An arginine on an exposed strand stands out at this site on cyclopropane-fatty-acyl-phospholipid synthase: two acidic side chains and a phenylalanine from a 66-residue minibinder all meet it. The structures and binding effects described here are computed, not measured, and could be mistaken.

Target: MKGIDHVAGYTYHGRKGEVANAFRYSIDYVMFDAEAEVQGPRLFSRNGRNFTGVQDSDHGGPPKEGRGAPWAREVLEAHQIRAEGQLLLLTQPRMLGHVFNPVSFWLAHDAQDNLIAVIAEVSNTFGDRHSYLCAKPDLAPITAGDRLEATKVFHVSPFQEIGGGYTFRFDIKPERVGIWIDFNGPGGGVLATLVGGREPLTDGRILRAALRRPFGARRVLALIYWQALKLKLKGARYRPRPEPPVEEVSR

Starting binder: SKALKRAVLEVYAEEIFGDLFFEKQKKEGNLENWWFIKTWKERQKEKKEFMKVMRKIIKKIMKKLS

Predicted structure:
């Protein structure tokens, strides 16, 4: 891959077995070669000040103290993964200096451009980050049919450890991205998806993404309140459950 | 500006489509395993048709605002 892609799409969140209470919101991610010069549009910068951008220090280790692509390469090497192809980063960019990044992905390829390993960085608003390595035992190419049990390779948690585990599926194509995230923990199961079309990042697409942020956040909040009201009207006793590391709250 | 107002209306229309398509998938019982990949081509086709209609409506709205 050359240049930088915009991944415009949506994510779905739902508790297993509670499909009627599931909700959706729009996302705007970017995908680029983390080890190459990024030739982006005028409103995008890597490691610089701009309307939108990506800071390497947001990735590859603790939040805001990351080492970027070198960290991801060290993880792959420590797990005996020879990813001789491109290392792509799929992440939500900062806009006007602000970002909320519940999950980001390092996509590691072999010399034949097959996806063979993924490092998922799962974060919440409390400064927790848990990073997971996903690969097949034989390091064969990852396909959409593969369910990958995640291996924790990094964590920082100032408060509490959330028990349970993640399973991932990846469908990374030239025209689209599809990611399925299955979390099972003590408070029950959660499914999340990320899907979007891939197109070159442009200034026009950056500006339209900025317009989506206020609507997405307000709609998610409204849907959360609506779901709470429905539960109260049904007479159901609400029981708080531990949230997964993925956070959706926006201010 | 006129260009900004048009962009806001188009973004809003796209978000409405997103909600309508999602609610359709909920109603049809499709929100289980891998549904978003299975329905991707259908979604893109329906979005294109929806936005054709919405752009015509937006054009009329912009005439009244100018």

That arginine is the target's Arg24. The binder approaches the site with two helices and a connecting loop. Each round mutates the parent sequence, meaning the best binder so far.

Round 1. If phenylalanine 22 to isoleucine, lysine 26 to isoleucine and phenylalanine 36 to tyrosine were the only changes, would predicted binding stay the same?

Result: No, it would decrease. The smaller Ile22 loses the ring's contacts with target Tyr12, Ala22 and Phe23. The binder shifts, and its Glu15 and Asp19 lose their salt bridges to target Arg24.

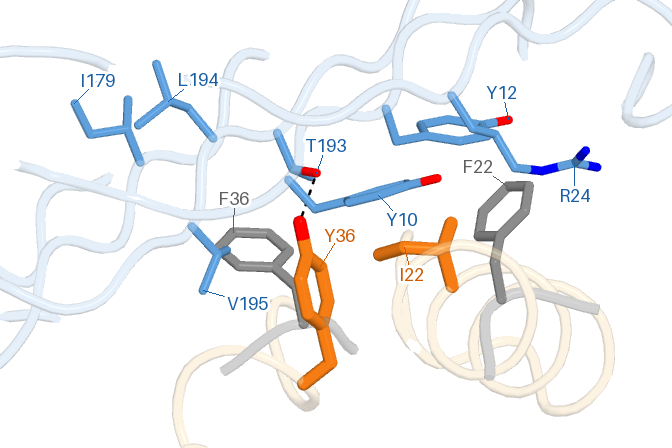
Phenylalanine 36 to tyrosine and phenylalanine 22 to isoleucine, with old side chains gray, new ones orange, and target residues including Tyr12, Arg24 and Thr193 blue. Only one of the repeated predictions is pictured each time, with dashes for its possible hydrogen bonds; some don't hold up in repeat predictions, and the text doesn't count them.

Round 2. True or false: arginine 43 to methionine is predicted to outperform the parent sequence.

Result: False, they roughly tie. Methionine removes a positive charge near target Arg24 and still touches target Tyr10, but relieving that repulsion brings no evident benefit.

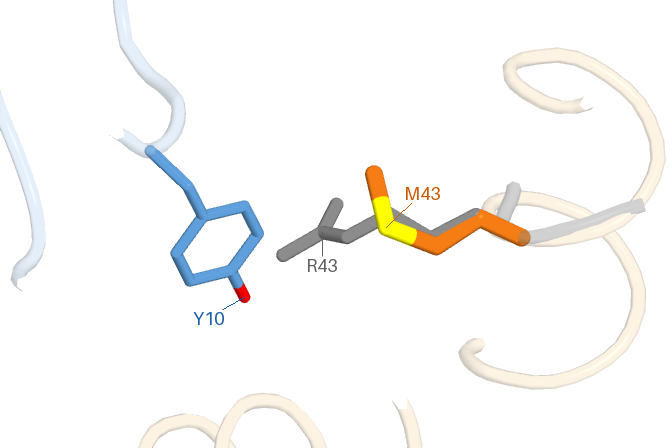
Arginine 43 to methionine beside target Tyr10.

Round 3. How do glycine 18 to aspartate and lysine 26 to leucine change predicted binding?

Result: They leave it about as is. Asp18 rests against target Arg24, while Leu26 gives up lysine's hydrogen bond to the backbone of target Ala20. Gains and losses may cancel as the binder shifts.

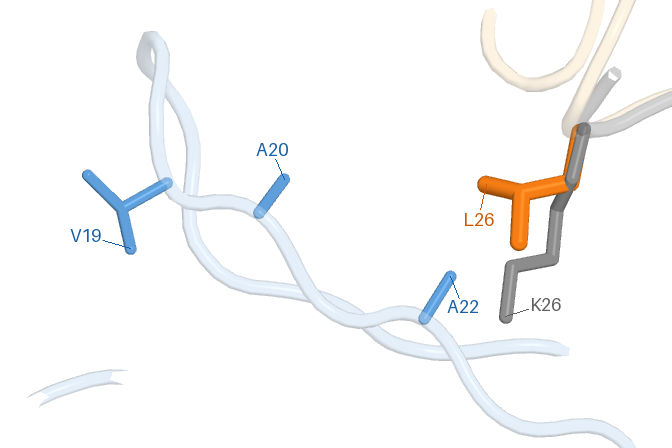
Lysine 26 to leucine near target Val19, Ala20 and Ala22.

Round 4. Are glutamate 10 to tyrosine, lysine 26 to valine and phenylalanine 36 to histidine enhancing, neutral or detrimental for modelled affinity?

Result: Detrimental. Position 10 loses its salt bridge to target Arg208. The more polar His36 leaves the patch around target Ile179, Trp180 and Val195 that phenylalanine covered.

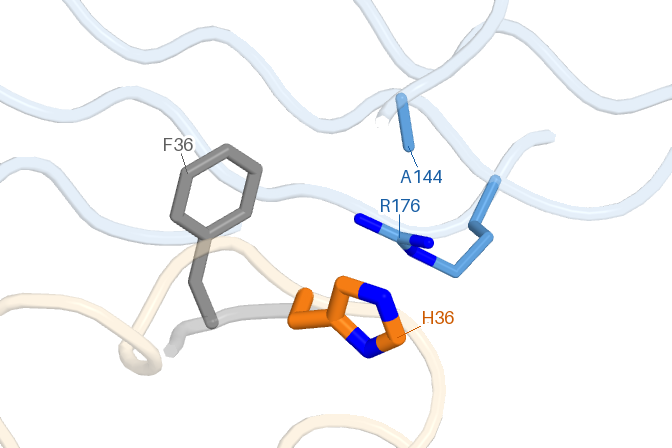
Phenylalanine 36 to histidine near target Ala144 and Arg176, the old binder overlaid on the new pose.

Round 5. With only glycine 18 to glutamine and isoleucine 37 to glutamate, would predicted binding stay the same?

Result: No, it would increase, and both mutations carry forward. In a shifted pose, Gln18 lies against target Tyr10 and Arg24, where glycine hardly made contact. That may outweigh placing Glu37 near the similarly negative target Asp171, though neither mutation is tested alone.

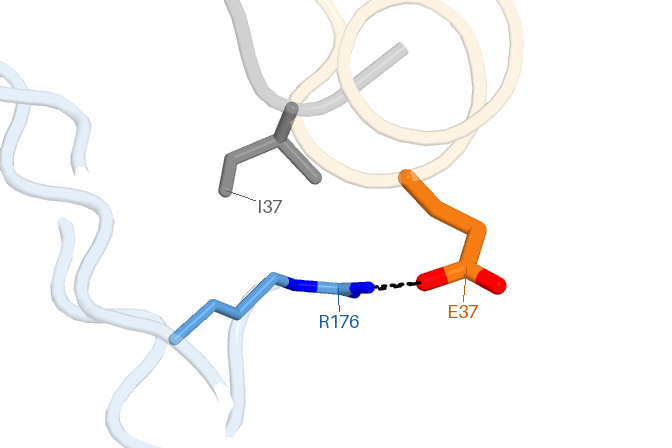
Isoleucine 37 to glutamate near target Arg176, the old binder overlaid on the new pose.

Round 6. True or false: combining aspartate 19 to glutamate, tryptophan 35 to glutamine and tryptophan 40 to glutamate improves predicted binding.

Result: False, it falls far behind. Glu19 keeps the salt bridge to target Arg24 but drops Arg219. Glu40 abandons target Val195, Gly196 and Gly197, a surface that probably suits a broad ring better than a charge.

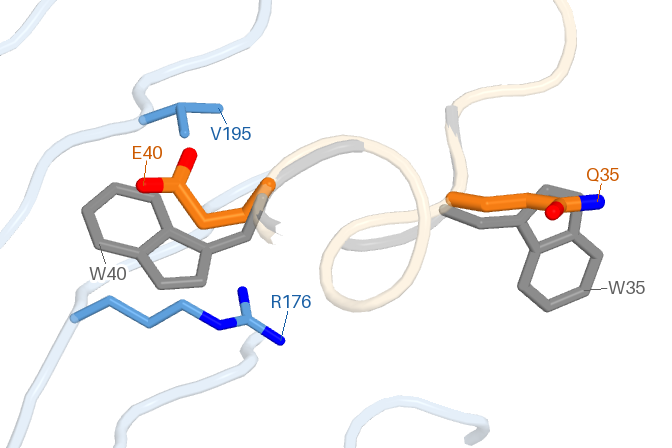
Tryptophan 35 to glutamine and tryptophan 40 to glutamate near target Arg176 and Val195, the old binder overlaid on the new pose.

Round 7. What do valine 11 to phenylalanine, glutamine 18 to histidine and lysine 26 to tyrosine do to predicted binding?

Result: They erode it severely. No reliable pose emerges, so contacts cannot explain why. Valine sat against target Leu211 and Arg212, where a ring might be too bulky.

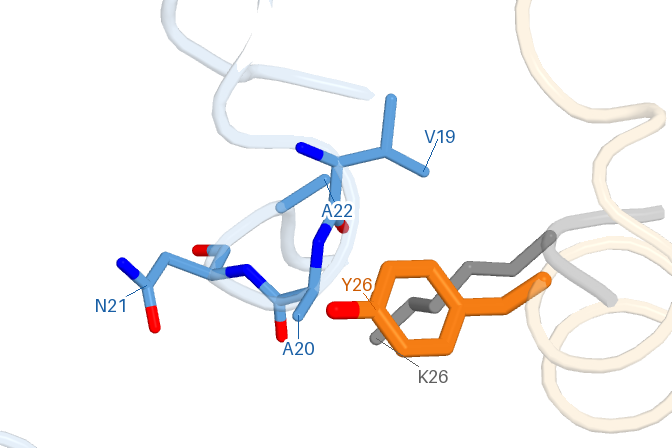
Lysine 26 to tyrosine near target Val19 and Ala20, superimposed on the parent's pose.

Round 8. Are aspartate 19 to glutamate, phenylalanine 22 to isoleucine and glutamate 37 to phenylalanine enhancing, neutral or detrimental for computed affinity?

Result: Strongly detrimental. The binder cannot be placed with confidence. Asp19 and Phe22 both engaged target Arg24, so disturbing them together is a plausible cause.

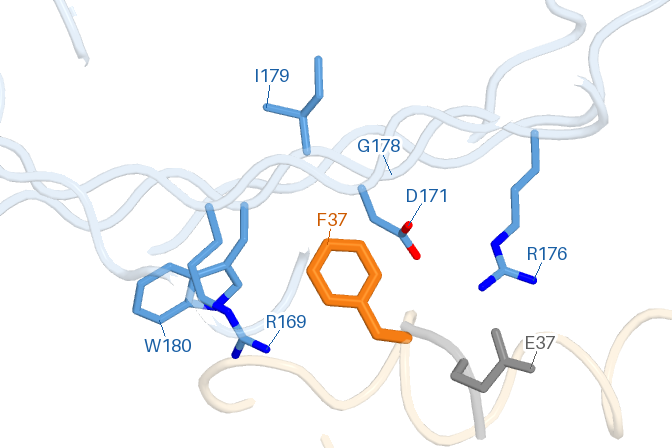
Glutamate 37 to phenylalanine near target Asp171 and Arg176, superimposed on the parent's pose.

Round 9. If glutamate 14 to leucine and glutamine 18 to alanine were the only differences, would predicted binding hold steady?

Result: No, it would drop sharply. Leucine cannot reproduce Glu14's hydrogen bond to target Tyr10, and alanine lacks glutamine's reach. With no trustworthy pose, that explanation remains tentative.

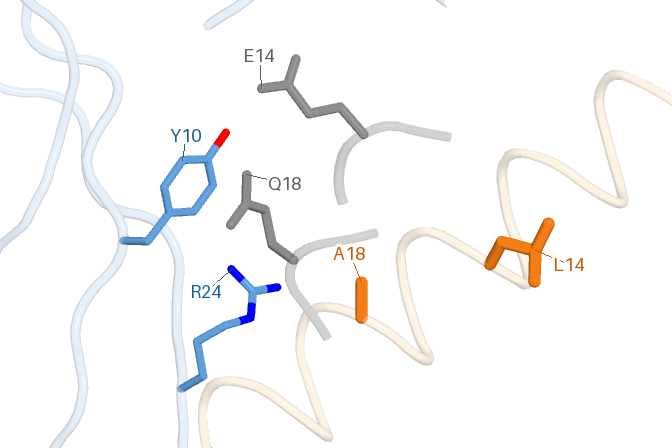
Glutamine 18 to alanine and glutamate 14 to leucine near target Tyr10 and Arg24, superimposed on the parent's pose.

Round 10. True or false: a variant with glutamine 18 to aspartate, phenylalanine 36 to glutamate and lysine 38 to glutamate is predicted to beat the parent sequence.

Result: False, they come out about level. Asp18 preserves contact with target Tyr10 and Arg24, and position 38 stays off the interface. In this parent Phe36 leans only on target Arg169, so it may have little to lose.

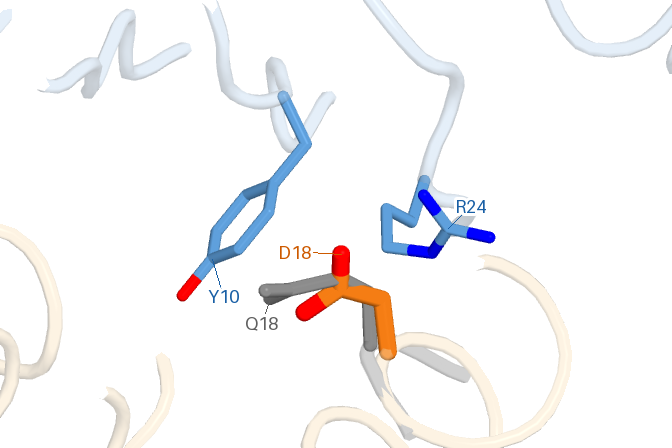
Glutamine 18 to aspartate beside target Tyr10 and Arg24.

Round 11. How do glutamate 14 to glutamine, glutamate 15 to isoleucine and phenylalanine 36 to valine affect modelled binding?

Result: They weaken it greatly. Glu15 formed salt bridges with target Arg24 and Arg212 and a hydrogen bond with target Ser26. Isoleucine can make none of these, a likely cause, though position 14 also loses its bond to target Tyr10.

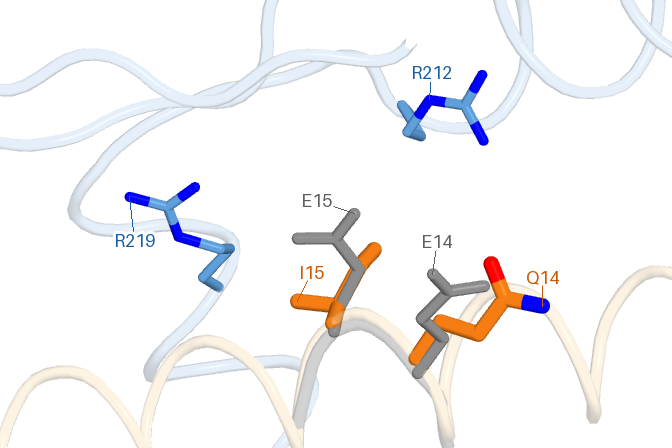
Glutamate 15 to isoleucine and glutamate 14 to glutamine near target Arg212 and Arg219, the old binder overlaid on the new pose.

Round 12. Are glutamate 14 to methionine and phenylalanine 22 to tryptophan enhancing, neutral or detrimental for predicted affinity?

Result: Strongly detrimental. Met14 loses the hydrogen bond to target Tyr10. Trp22, although larger, no longer touches target Ala22 or Phe23, suggesting that ring shape matters here.

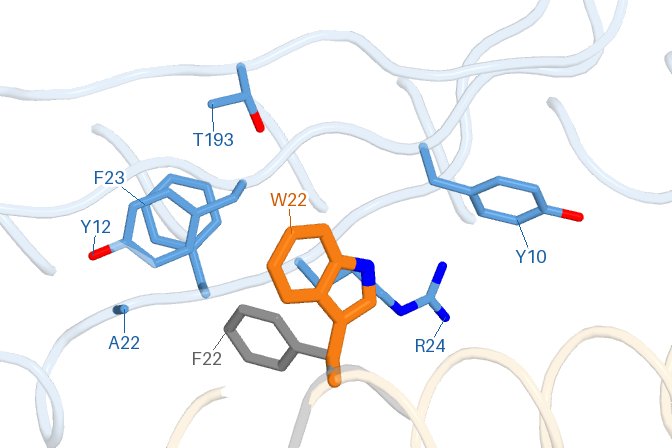
Phenylalanine 22 to tryptophan among target Tyr12, Ala22, Phe23 and Arg24.

Round 13. With just lysine 5 to leucine, alanine 7 to glutamate and phenylalanine 36 to aspartate, would predicted binding be unchanged?

Result: No, it would increase, and all three join the parent sequence. Glu7 gains a salt bridge to target Arg208, the likeliest contributor, since Leu5 makes no lasting contact and Asp36 only grazes target Arg176.

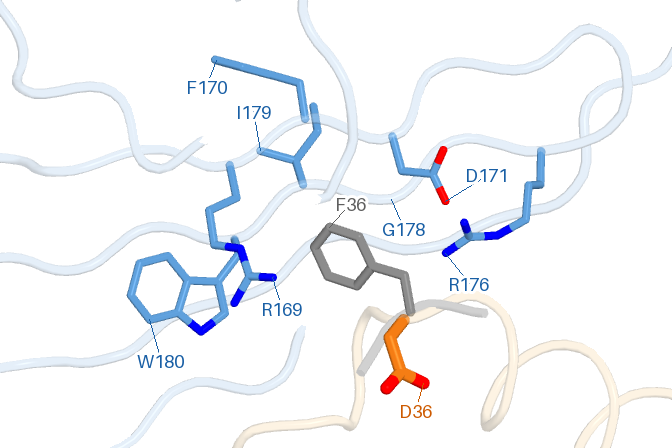
Phenylalanine 36 to aspartate near target Arg169, Asp171 and Arg176.

Round 14. True or false: tryptophan 34 to leucine is predicted to bind better than the parent sequence.

Result: True, and it is kept. Leu34 retains contact with target Tyr12 but leaves Arg24, while the binder's Trp35 gains contact with target Asp171. A smaller side chain may let the loop settle better.

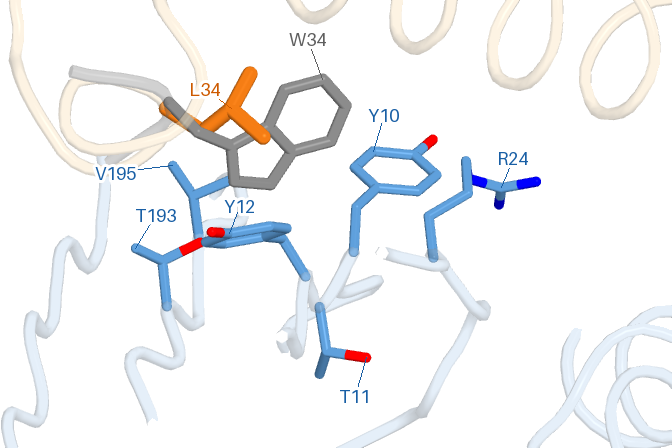
Tryptophan 34 to leucine near target Tyr12 and Arg24.

Round 15. How do phenylalanine 22 to isoleucine and tryptophan 35 to aspartate change expected binding?

Result: They erode it badly. In this parent Trp35 covers a broad target patch including Arg169, Ile179, Trp180 and Thr193. Aspartate keeps the backbone hydrogen bond to target Arg176 but little of that packing, and Ile22 holds only target Arg24.

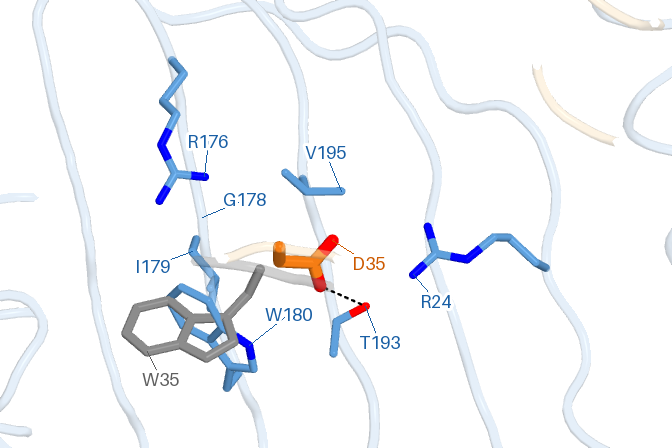
Tryptophan 35 to aspartate near target Arg176, Trp180 and Val195.

Round 16. Are glutamine 18 to tyrosine and lysine 26 to glutamate enhancing, neutral or detrimental for modelled affinity?

Result: Strongly detrimental. Tyr18 loses glutamine's hydrogen bond to target Tyr10. Glu26 pairs with target Arg24, but the binder shifts, parting its Glu15 from that arginine and its Asp19 from target Arg219. The new salt bridge seems a poor trade.

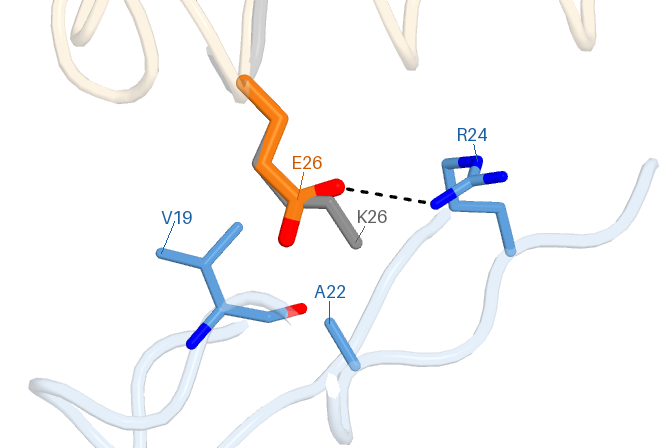
Lysine 26 to glutamate near target Val19 and Arg24, the old binder overlaid on the new pose.

Round 17. If glutamate 7 to glutamine and lysine 26 to tryptophan were the only changes, would predicted binding stay the same?

Result: No, it would fall steeply. Trp26 spreads across the target loop around Val19, while neutral Gln7 loses the salt bridge to target Arg208. That loss may matter, but the contacts do not clearly explain so large a drop.

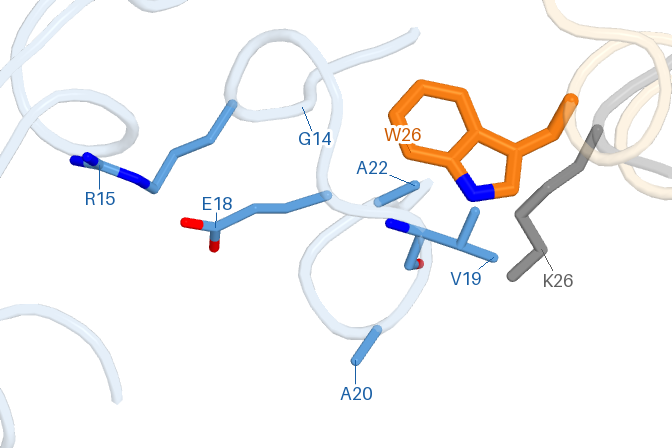
Lysine 26 to tryptophan near target Gly14, Glu18, Val19 and Ala22.

The best design comes from round 14 and is predicted to bind far better than the start: SKALLREVLEVYAEEIFQDLFFEKQKKEGNLENLWDEKTWKERQKEKKEFMKVMRKIIKKIMKKLS

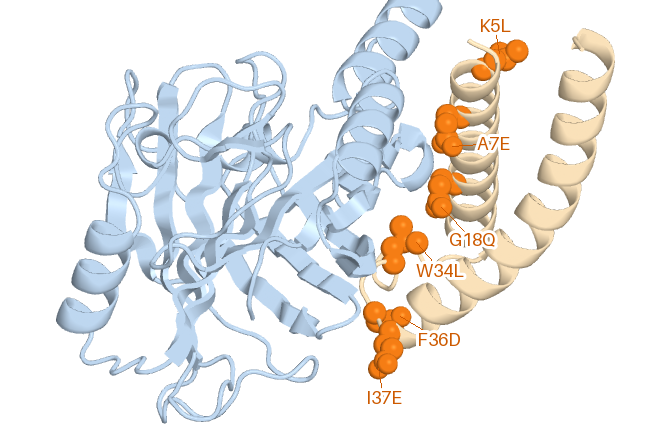
The final complex, with the target pale blue, the binder pale orange and side chains that differ from the start as orange spheres.

The predictions favor an acidic first helix facing the target's arginines: binder Glu7 for Arg208, Glu15 for Arg24 and Arg212, and Asp19 for Arg24 and Arg219. They also favor polar side chains near target Tyr10, namely Glu14 and Gln18, with aspartate apparently tolerated at 18.

For packing, they favor binder Phe22 against target Tyr12 and Phe23, leucine over tryptophan at 34, and Trp35 and Trp40 on the strands around target Trp180 and Val195. Position 36 need not stay aromatic in the later pose.

They argue against stripping the first helix's acids, replacing Phe22, putting rings at 18, or trading Trp35 and Trp40 for smaller polar residues. Each of those warnings rests on combined mutations, so individual blame remains an inference.